User: The target is an acylphosphatase from Erysipelotrichia.

Target sequence: MVRKYYIFKGRVQGVGFRFTMYREATRLNLTGWVKNLYDGDVEACIQGDEQSINRLLKAMQSGHFIRIESMDVEELEVLPSESSFEMKN

Starting minibinder sequence: SKEVERIAKKATKEALALIDKQLPLEEFKKRFEKIKEKVKKEMSGLPKQEKKQVLIIVFFKSKARLEELLKQGKITEKEFLKKLDKID

Backbone model:
Amino acid sequence: MVRKYYIFKGRVQGVGFRFTMYREATRLNLTGWVKNLYDGDVEACIQGDEQSINRLLKAMQSGHFIRIESMDVEELEVLPSESSFEMKN
Amino acid sequence: SKEVERIAKKATKEALALIDKQLPLEEFKKRFEKIKEKVKKEMSGLPKQEKKQVLIIVFFKSKARLEELLKQGKITEKEFLKKLDKID
């Protein structure tokens, strides 16, 4: 069980990134949230099994129109009470 | 739920019909925003998670139709990405 904070850079807004992440994170039993930033980046907190997080990131990179050019990653403390993955504004 | 299915089917039917018209981007944007407003009103009484289910269904069905038009050569990749941005 890990919790990670991401900033995704690239072609990540206007291409269904948040919808795709919500669907895949829910399917993989991950918790957290994803949100568009005003600068064109996407930020997310993703919590759960580390292999499942890696599968999520691989699924995000396999989209024909989603292009993750780089990502910043920070480890956070786990939130044991978090039970869902949320798509924020 | 039956309410999610009803709302999503109605909105999807309208969205796909609009996509099939292959309107110029600004007219497409304007009409798609009206569909979004209708959906927002119809789902206002739903729990938060059910509202998200409606939006996900409409988005992915709309994206799939745009992908089909692209595959058929009816729209360019540039046009596909611009309309995808407006439905995201």

Expert: All structures and binding outcomes discussed here are computed by a structure prediction model, not measured.

User: What happens with threonine in place of the binder's Phe60 and methionine in place of Phe80?

Expert: The variant ranks far lower. In the starting template, Phe60 on the binder's third helix lies against the target's helical Phe19, Thr20 and Arg23, while Phe80 on the fourth meets the target's loop residue Phe65. The variant has no reliable pose, and neither mutation can be blamed alone.

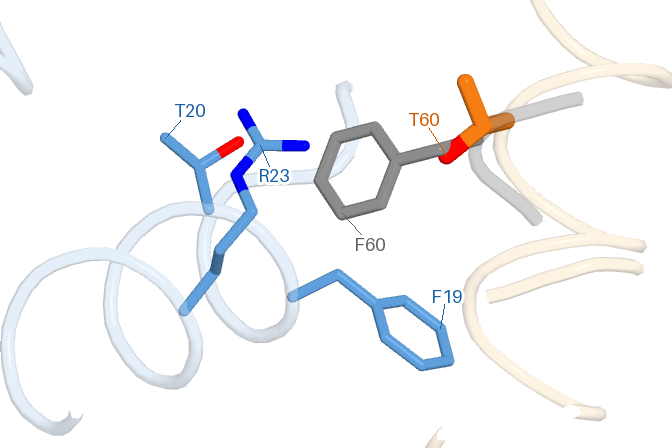
Threonine in place of Phe60 near the target's Phe19, Thr20 and Arg23, with the old side chain gray, the new one orange and target residues blue. Dashes in these pictures mark polar contacts in a single prediction; a bond that most other predictions lack is treated as absent in the text.

User: And tryptophan in place of Phe80, by itself?

Expert: It is predicted to impair binding severely. Phe80 rests against the target's Phe65, but with tryptophan the complex finds no dependable arrangement. The larger ring may need more room than this spot offers.

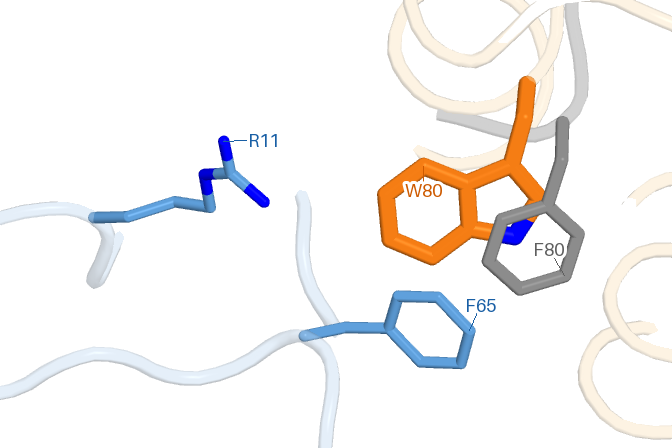
Tryptophan in place of Phe80, with the target's Arg11 and Phe65.

User: What about tyrosine in place of Leu55 with histidine in place of Asp88?

Expert: The pair ranks lower. Leu55 touches the target's Phe19. Asp88, at the binder's tip, hydrogen-bonds to the backbone of the target's Gly14, Val15 and Gly16 and forms a salt bridge with its Arg18. Histidine lacks the negatively charged side chain that suits such a site, but the pose is uncertain and tyrosine may also contribute.

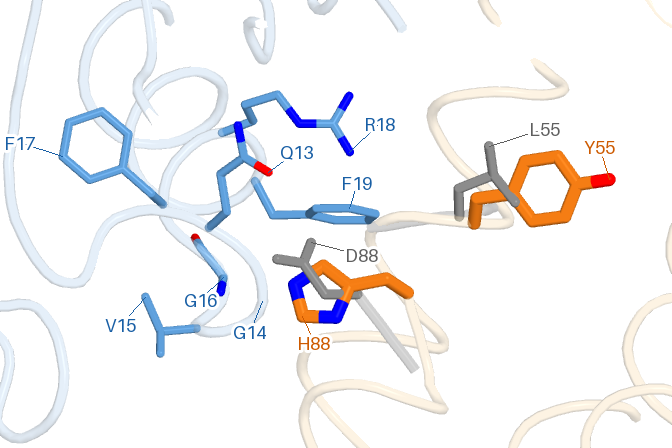
Tyrosine in place of Leu55 and histidine in place of Asp88, with the target's Gln13 through Phe19.

User: How does threonine in place of Leu81 fare?

Expert: It is computed to be strongly unfavorable. Leu81, on the fourth helix, leans on the target's Phe65, and with threonine no convincing pose emerges. A shorter, more polar side chain probably covers that ring poorly.

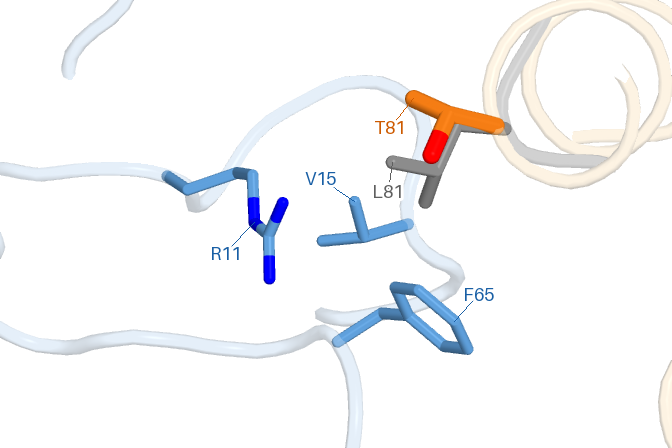
Threonine in place of Leu81, with the target's Arg11, Val15 and Phe65.

User: Aspartate in place of Leu70?

Expert: This variant ranks far lower. Leu70 meets the target's Phe65 from the third helix, whereas aspartate leaves the binder without a well-defined placement. Burying a charge beside an aromatic ring is likely costly.

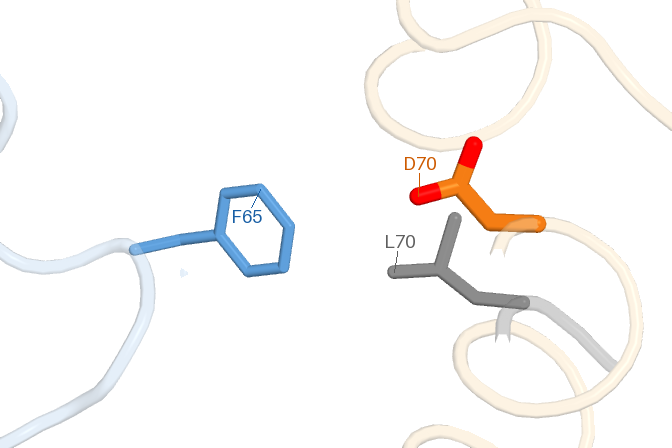
Aspartate in place of Leu70, beside the target's Phe65.

User: What comes of leucine in place of Lys52 and alanine in place of Asp85?

Expert: Together they are predicted to improve binding, and this variant becomes the template. Leu52 keeps lysine's contact with the target's Tyr22 but gives up the salt bridge to its Glu86. Ala85, like the aspartate, touches the target's Gly14 and makes a backbone-to-backbone hydrogen bond with it. Both sites may prefer nonpolar side chains, though their contributions cannot be separated.

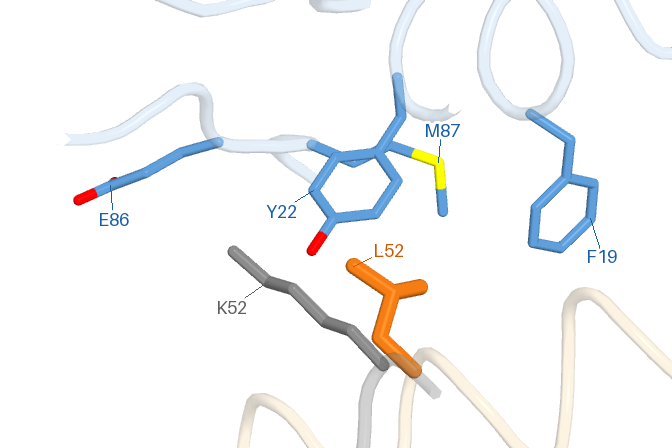
Leucine in place of Lys52, with the target's Phe19, Tyr22, Glu86 and Met87.

User: What if valine goes in place of Ala85?

Expert: The variant is predicted to bind far more weakly. Valine still touches the target's Gly14, but the backbone hydrogen bond disappears. Its branching close to the main chain may hold the two backbones apart.

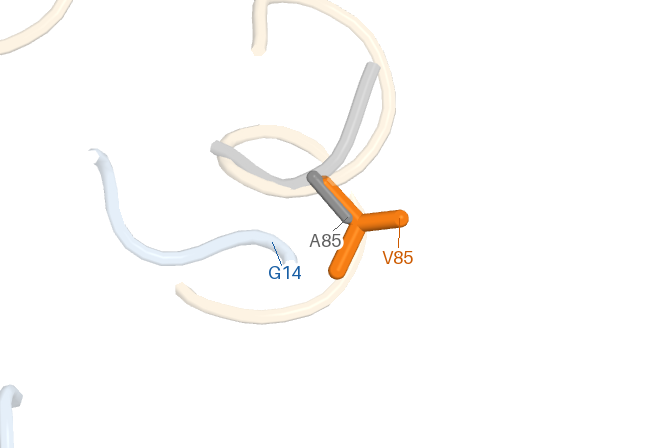
Valine in place of Ala85, next to the target's Gly14.

User: And alanine in place of Phe80?

Expert: That ranks far higher and is carried forward as the template. Alanine still contacts the target's Phe65, and the binder's Lys63 now reaches that ring too. The binder's Glu77 gains a salt bridge with the target's Arg11, against which Leu81 also settles. Removing bulk seems to let the surfaces fit more closely, consistent with tryptophan's poor result.

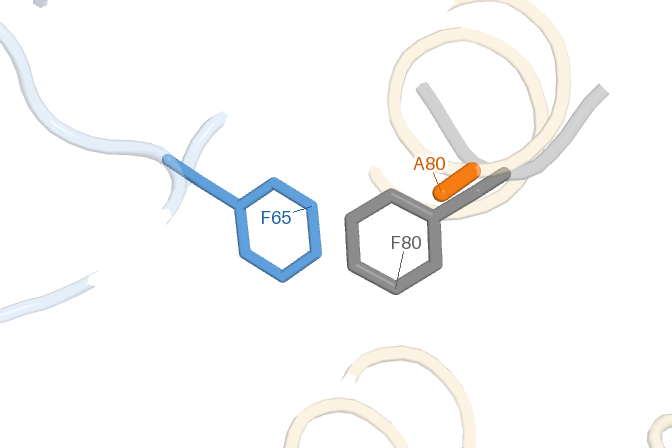
Alanine in place of Phe80, facing the target's Phe65.

User: What does lysine in place of Leu55 do?

Expert: The ranking is about the same, so the template keeps leucine. Either residue lies against the target's Phe19. Lysine's hydrocarbon stem can presumably supply the contact while its charge stays in water.

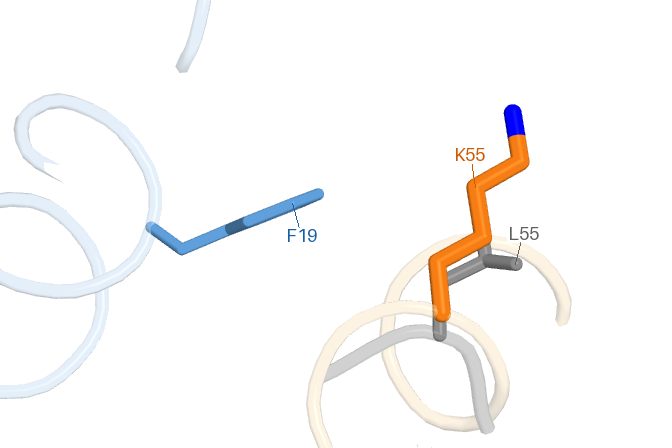
Lysine in place of Leu55, beside the target's Phe19.

User: Alanine in place of Lys63?

Expert: Predicted binding hardly changes, and Lys63 stays. Lysine rests on the target's Phe65, which alanine only grazes. This contact therefore seems to add little, and it is unlikely to be the main reason for the gain with Ala80.

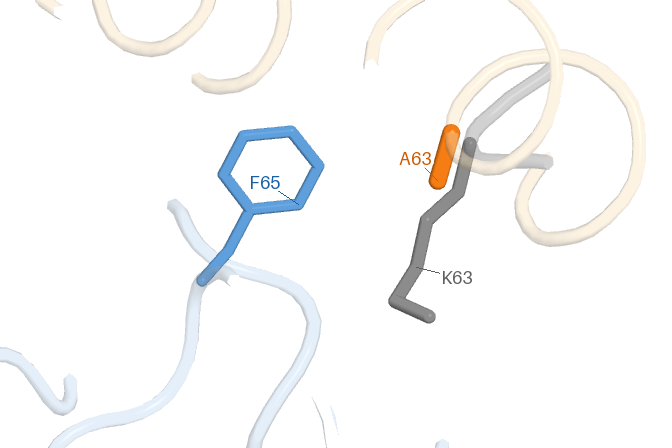
Alanine in place of Lys63, near the target's Phe65.

User: How about proline in place of Glu77 plus phenylalanine in place of Leu84?

Expert: The combination is computed to be highly unfavorable. Pro77 makes no lasting target contact, so the salt bridge to the target's Arg11 goes. Phe84 touches the target's Val15 and Phe65 as leucine does, but the binder's Lys63 leaves Phe65. Proline may disturb the fourth helix, or the added ring may crowd the site.

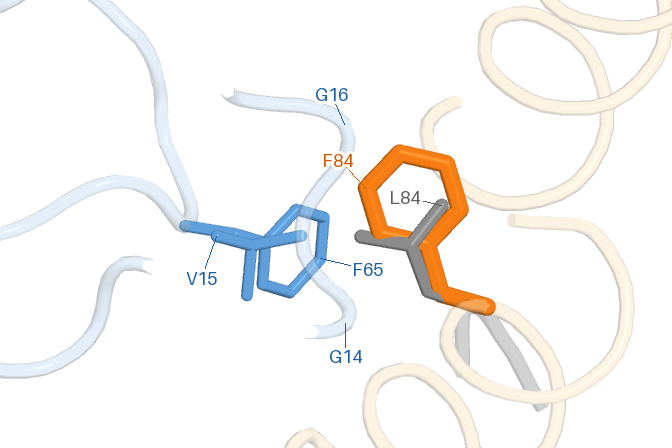
Phenylalanine in place of Leu84, with the target's Gly14, Val15, Gly16 and Phe65.

User: What about aspartate in place of Leu81?

Expert: It ranks far lower. Aspartate forms a salt bridge with the target's Arg11 but gives up leucine's packing against that residue and the target's Phe65. The binder's Leu55 also loses the target's Phe19, and Ala85 loses its backbone hydrogen bond. The charge pair apparently cannot replace nonpolar coverage.

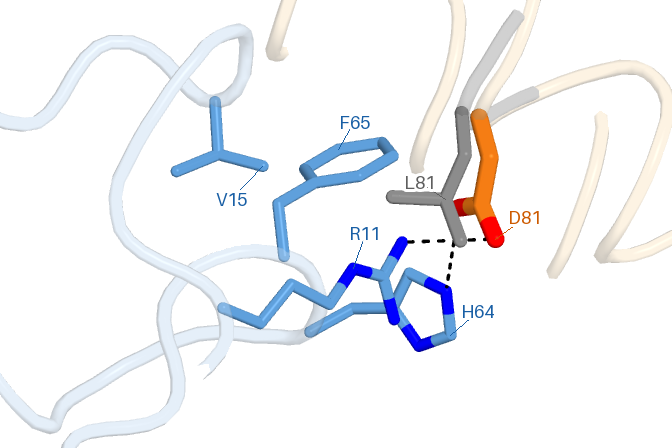
Aspartate in place of Leu81, with the target's Arg11, Val15, His64 and Phe65.

User: Arginine in place of Lys71?

Expert: The variant ranks level with the template and is not adopted. Neither side chain at this third-helix position holds a steady contact with the target, and the charge is the same.

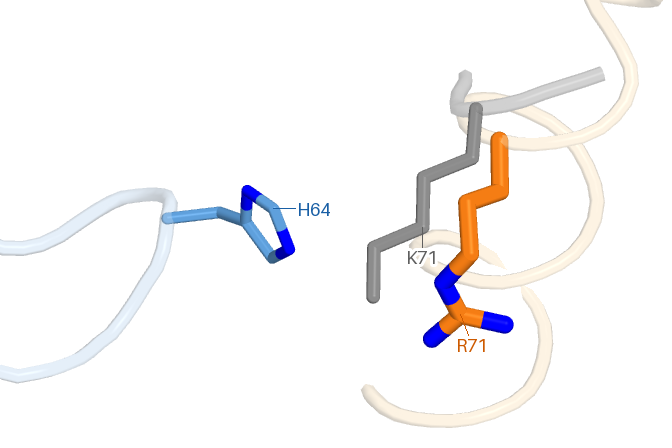
Arginine in place of Lys71, with the target's His64.

User: What is the effect of methionine in place of Leu52?

Expert: The variant is predicted to bind more tightly and becomes the template. Leucine by now touches the target's Phe19 and Tyr22. Methionine keeps both and adds the target's Met87, on a strand. Its longer, flexible side chain probably fills this nonpolar patch more completely.

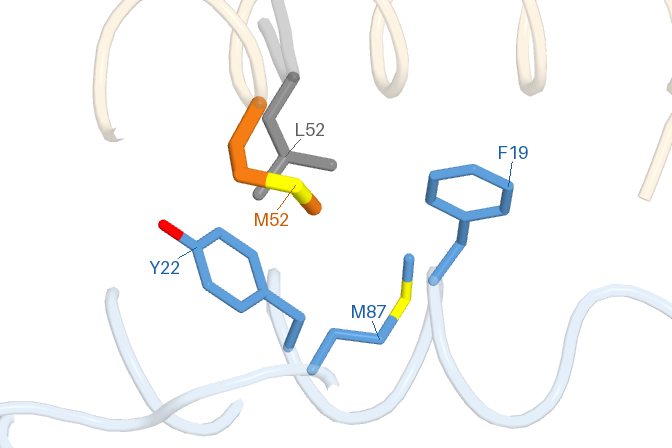
Methionine in place of Leu52, with the target's Phe19, Tyr22 and Met87.

User: And threonine in place of Leu84 with asparagine in place of Ala85?

Expert: These are predicted to impair binding greatly. Thr84 still meets the target's Val15 and Phe65, and Asn85 keeps the backbone hydrogen bond while pressing against the target's Gly14. Elsewhere, the binder's Glu77 gains contact with Phe65, but its Lys63 and Glu67 lose that ring, and Leu70 loses the target's His64. The third helix may shift away from this loop, through either mutation or both.

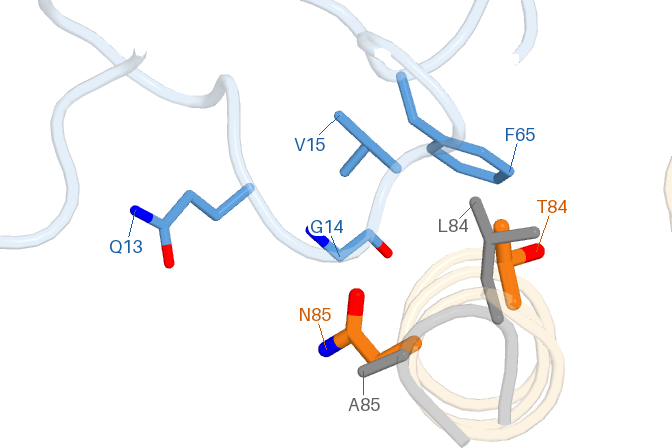
Threonine in place of Leu84 and asparagine in place of Ala85, with the target's Gln13, Gly14, Val15 and Phe65.

User: Glutamate in place of Leu81?

Expert: It ranks lower. Glutamate preserves leucine's packing on the target's Arg11 and Phe65 and forms a salt bridge with the arginine. However, the binder's Glu77 loses its own bridge to Arg11, and Leu70 parts from the target's His64 and Phe65. Glutamate's longer stem may explain why it costs less than threonine or aspartate did in their templates.

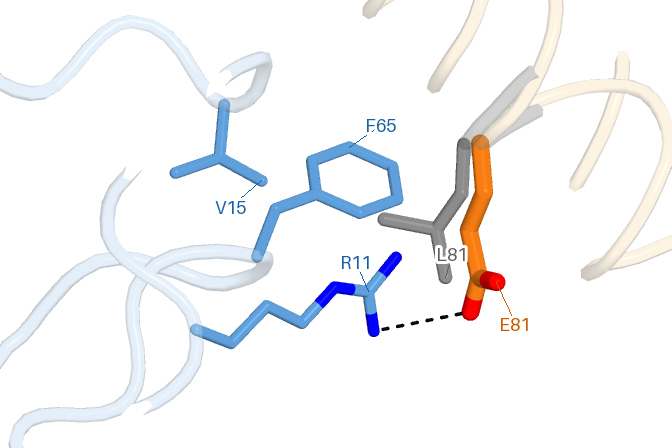
Glutamate in place of Leu81, with the target's Arg11, Val15 and Phe65.

User: What about aspartate in place of Ile56 and methionine in place of Leu84?

Expert: Much weaker binding is predicted. Ile56 sits against the target's Phe19 and Tyr22, and aspartate trades that for a salt bridge with the target's Arg23. Met84 retains the target's Val15 and Phe65, but the binder's Met52 loses Phe19 and its Leu70 loses Phe65. A charge in the aromatic patch is a plausible cause, though methionine may share the blame.

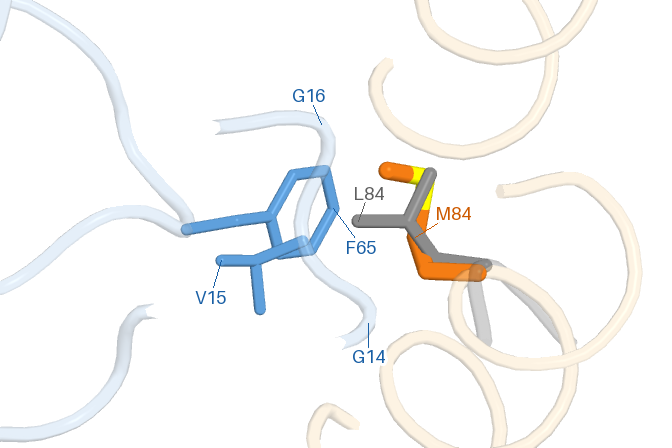
Methionine in place of Leu84, with the target's Gly14, Val15, Gly16 and Phe65.

User: How does arginine in place of Lys48 do?

Expert: It is computed to be roughly neutral, so lysine remains. In this template Lys48 only brushes the target's Glu86, while arginine forms a salt bridge with it. A charge pair at the rim, competing with water, may be worth little.

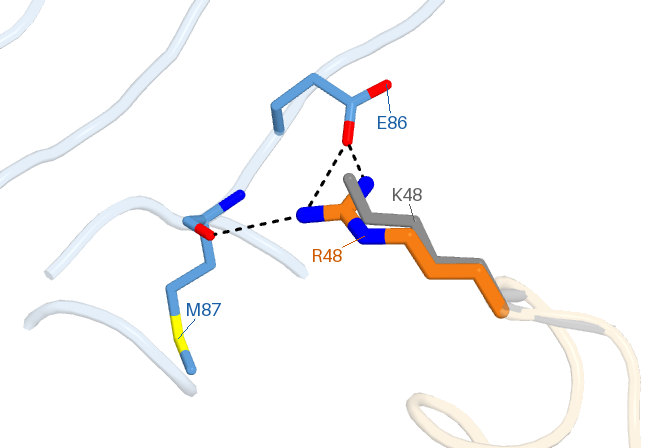
Arginine in place of Lys48, with the target's Glu86 and Met87.

User: And arginine in place of Phe59?

Expert: That ranks far lower. Phe59 covers the target's Gly16 and Phe19, and arginine keeps only Phe19, which the binder's Met52 and Leu55 both lose. The binder's Glu67 gains packing and a hydrogen bond to the backbone of the target's His64, but this does not compensate. The flat, nonpolar ring probably helps seat the third helix.

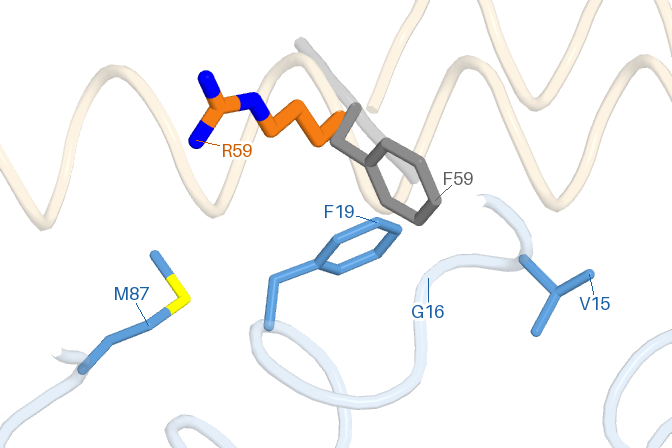
Arginine in place of Phe59, with the target's Val15, Gly16, Phe19 and Met87.

User: Which design is best overall?

Expert: It is the template with methionine in place of Lys52, alanine in place of Phe80 and alanine in place of Asp85. It ranks far higher than the start, and its interface is predicted with confidence.

Final sequence: SKEVERIAKKATKEALALIDKQLPLEEFKKRFEKIKEKVKKEMSGLPKQEKMQVLIIVFFKSKARLEELLKQGKITEKEALKKLAKID

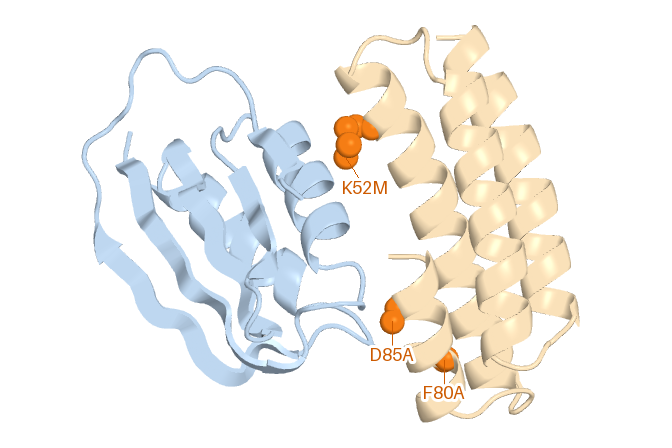
The whole final complex, with the target pale blue, the binder pale orange and side chains that differ from the start as orange spheres.

User: What does this target want from a binder?

Expert: The predictions favor nonpolar coverage of two patches. Around the target's Phe19 and Tyr22, they favor methionine at binder position 52, alongside Ile56, Phe59 and Phe60, while position 55 accepts leucine or lysine. Around the target's Phe65, they favor leucines at 70 and 81 and a small residue at 80, with Leu84 also reaching the target's Val15. Positions 56, 60 and 84 change only in paired mutations, so their needs are less certain.

The favored polar contacts are Ala85's backbone hydrogen bond to the target's Gly14, Asp88's hydrogen bonds to the same loop and Glu77's salt bridge with the target's Arg11, although none is tested in isolation at 77 or 88. The substitutions at 48, 63 and 71 matter little.

The predictions argue against large rings at 80, valine at 85, threonine at 81 and charges at 59, 70 or 81. Above all, they disfavor giving up nonpolar packing to gain a salt bridge.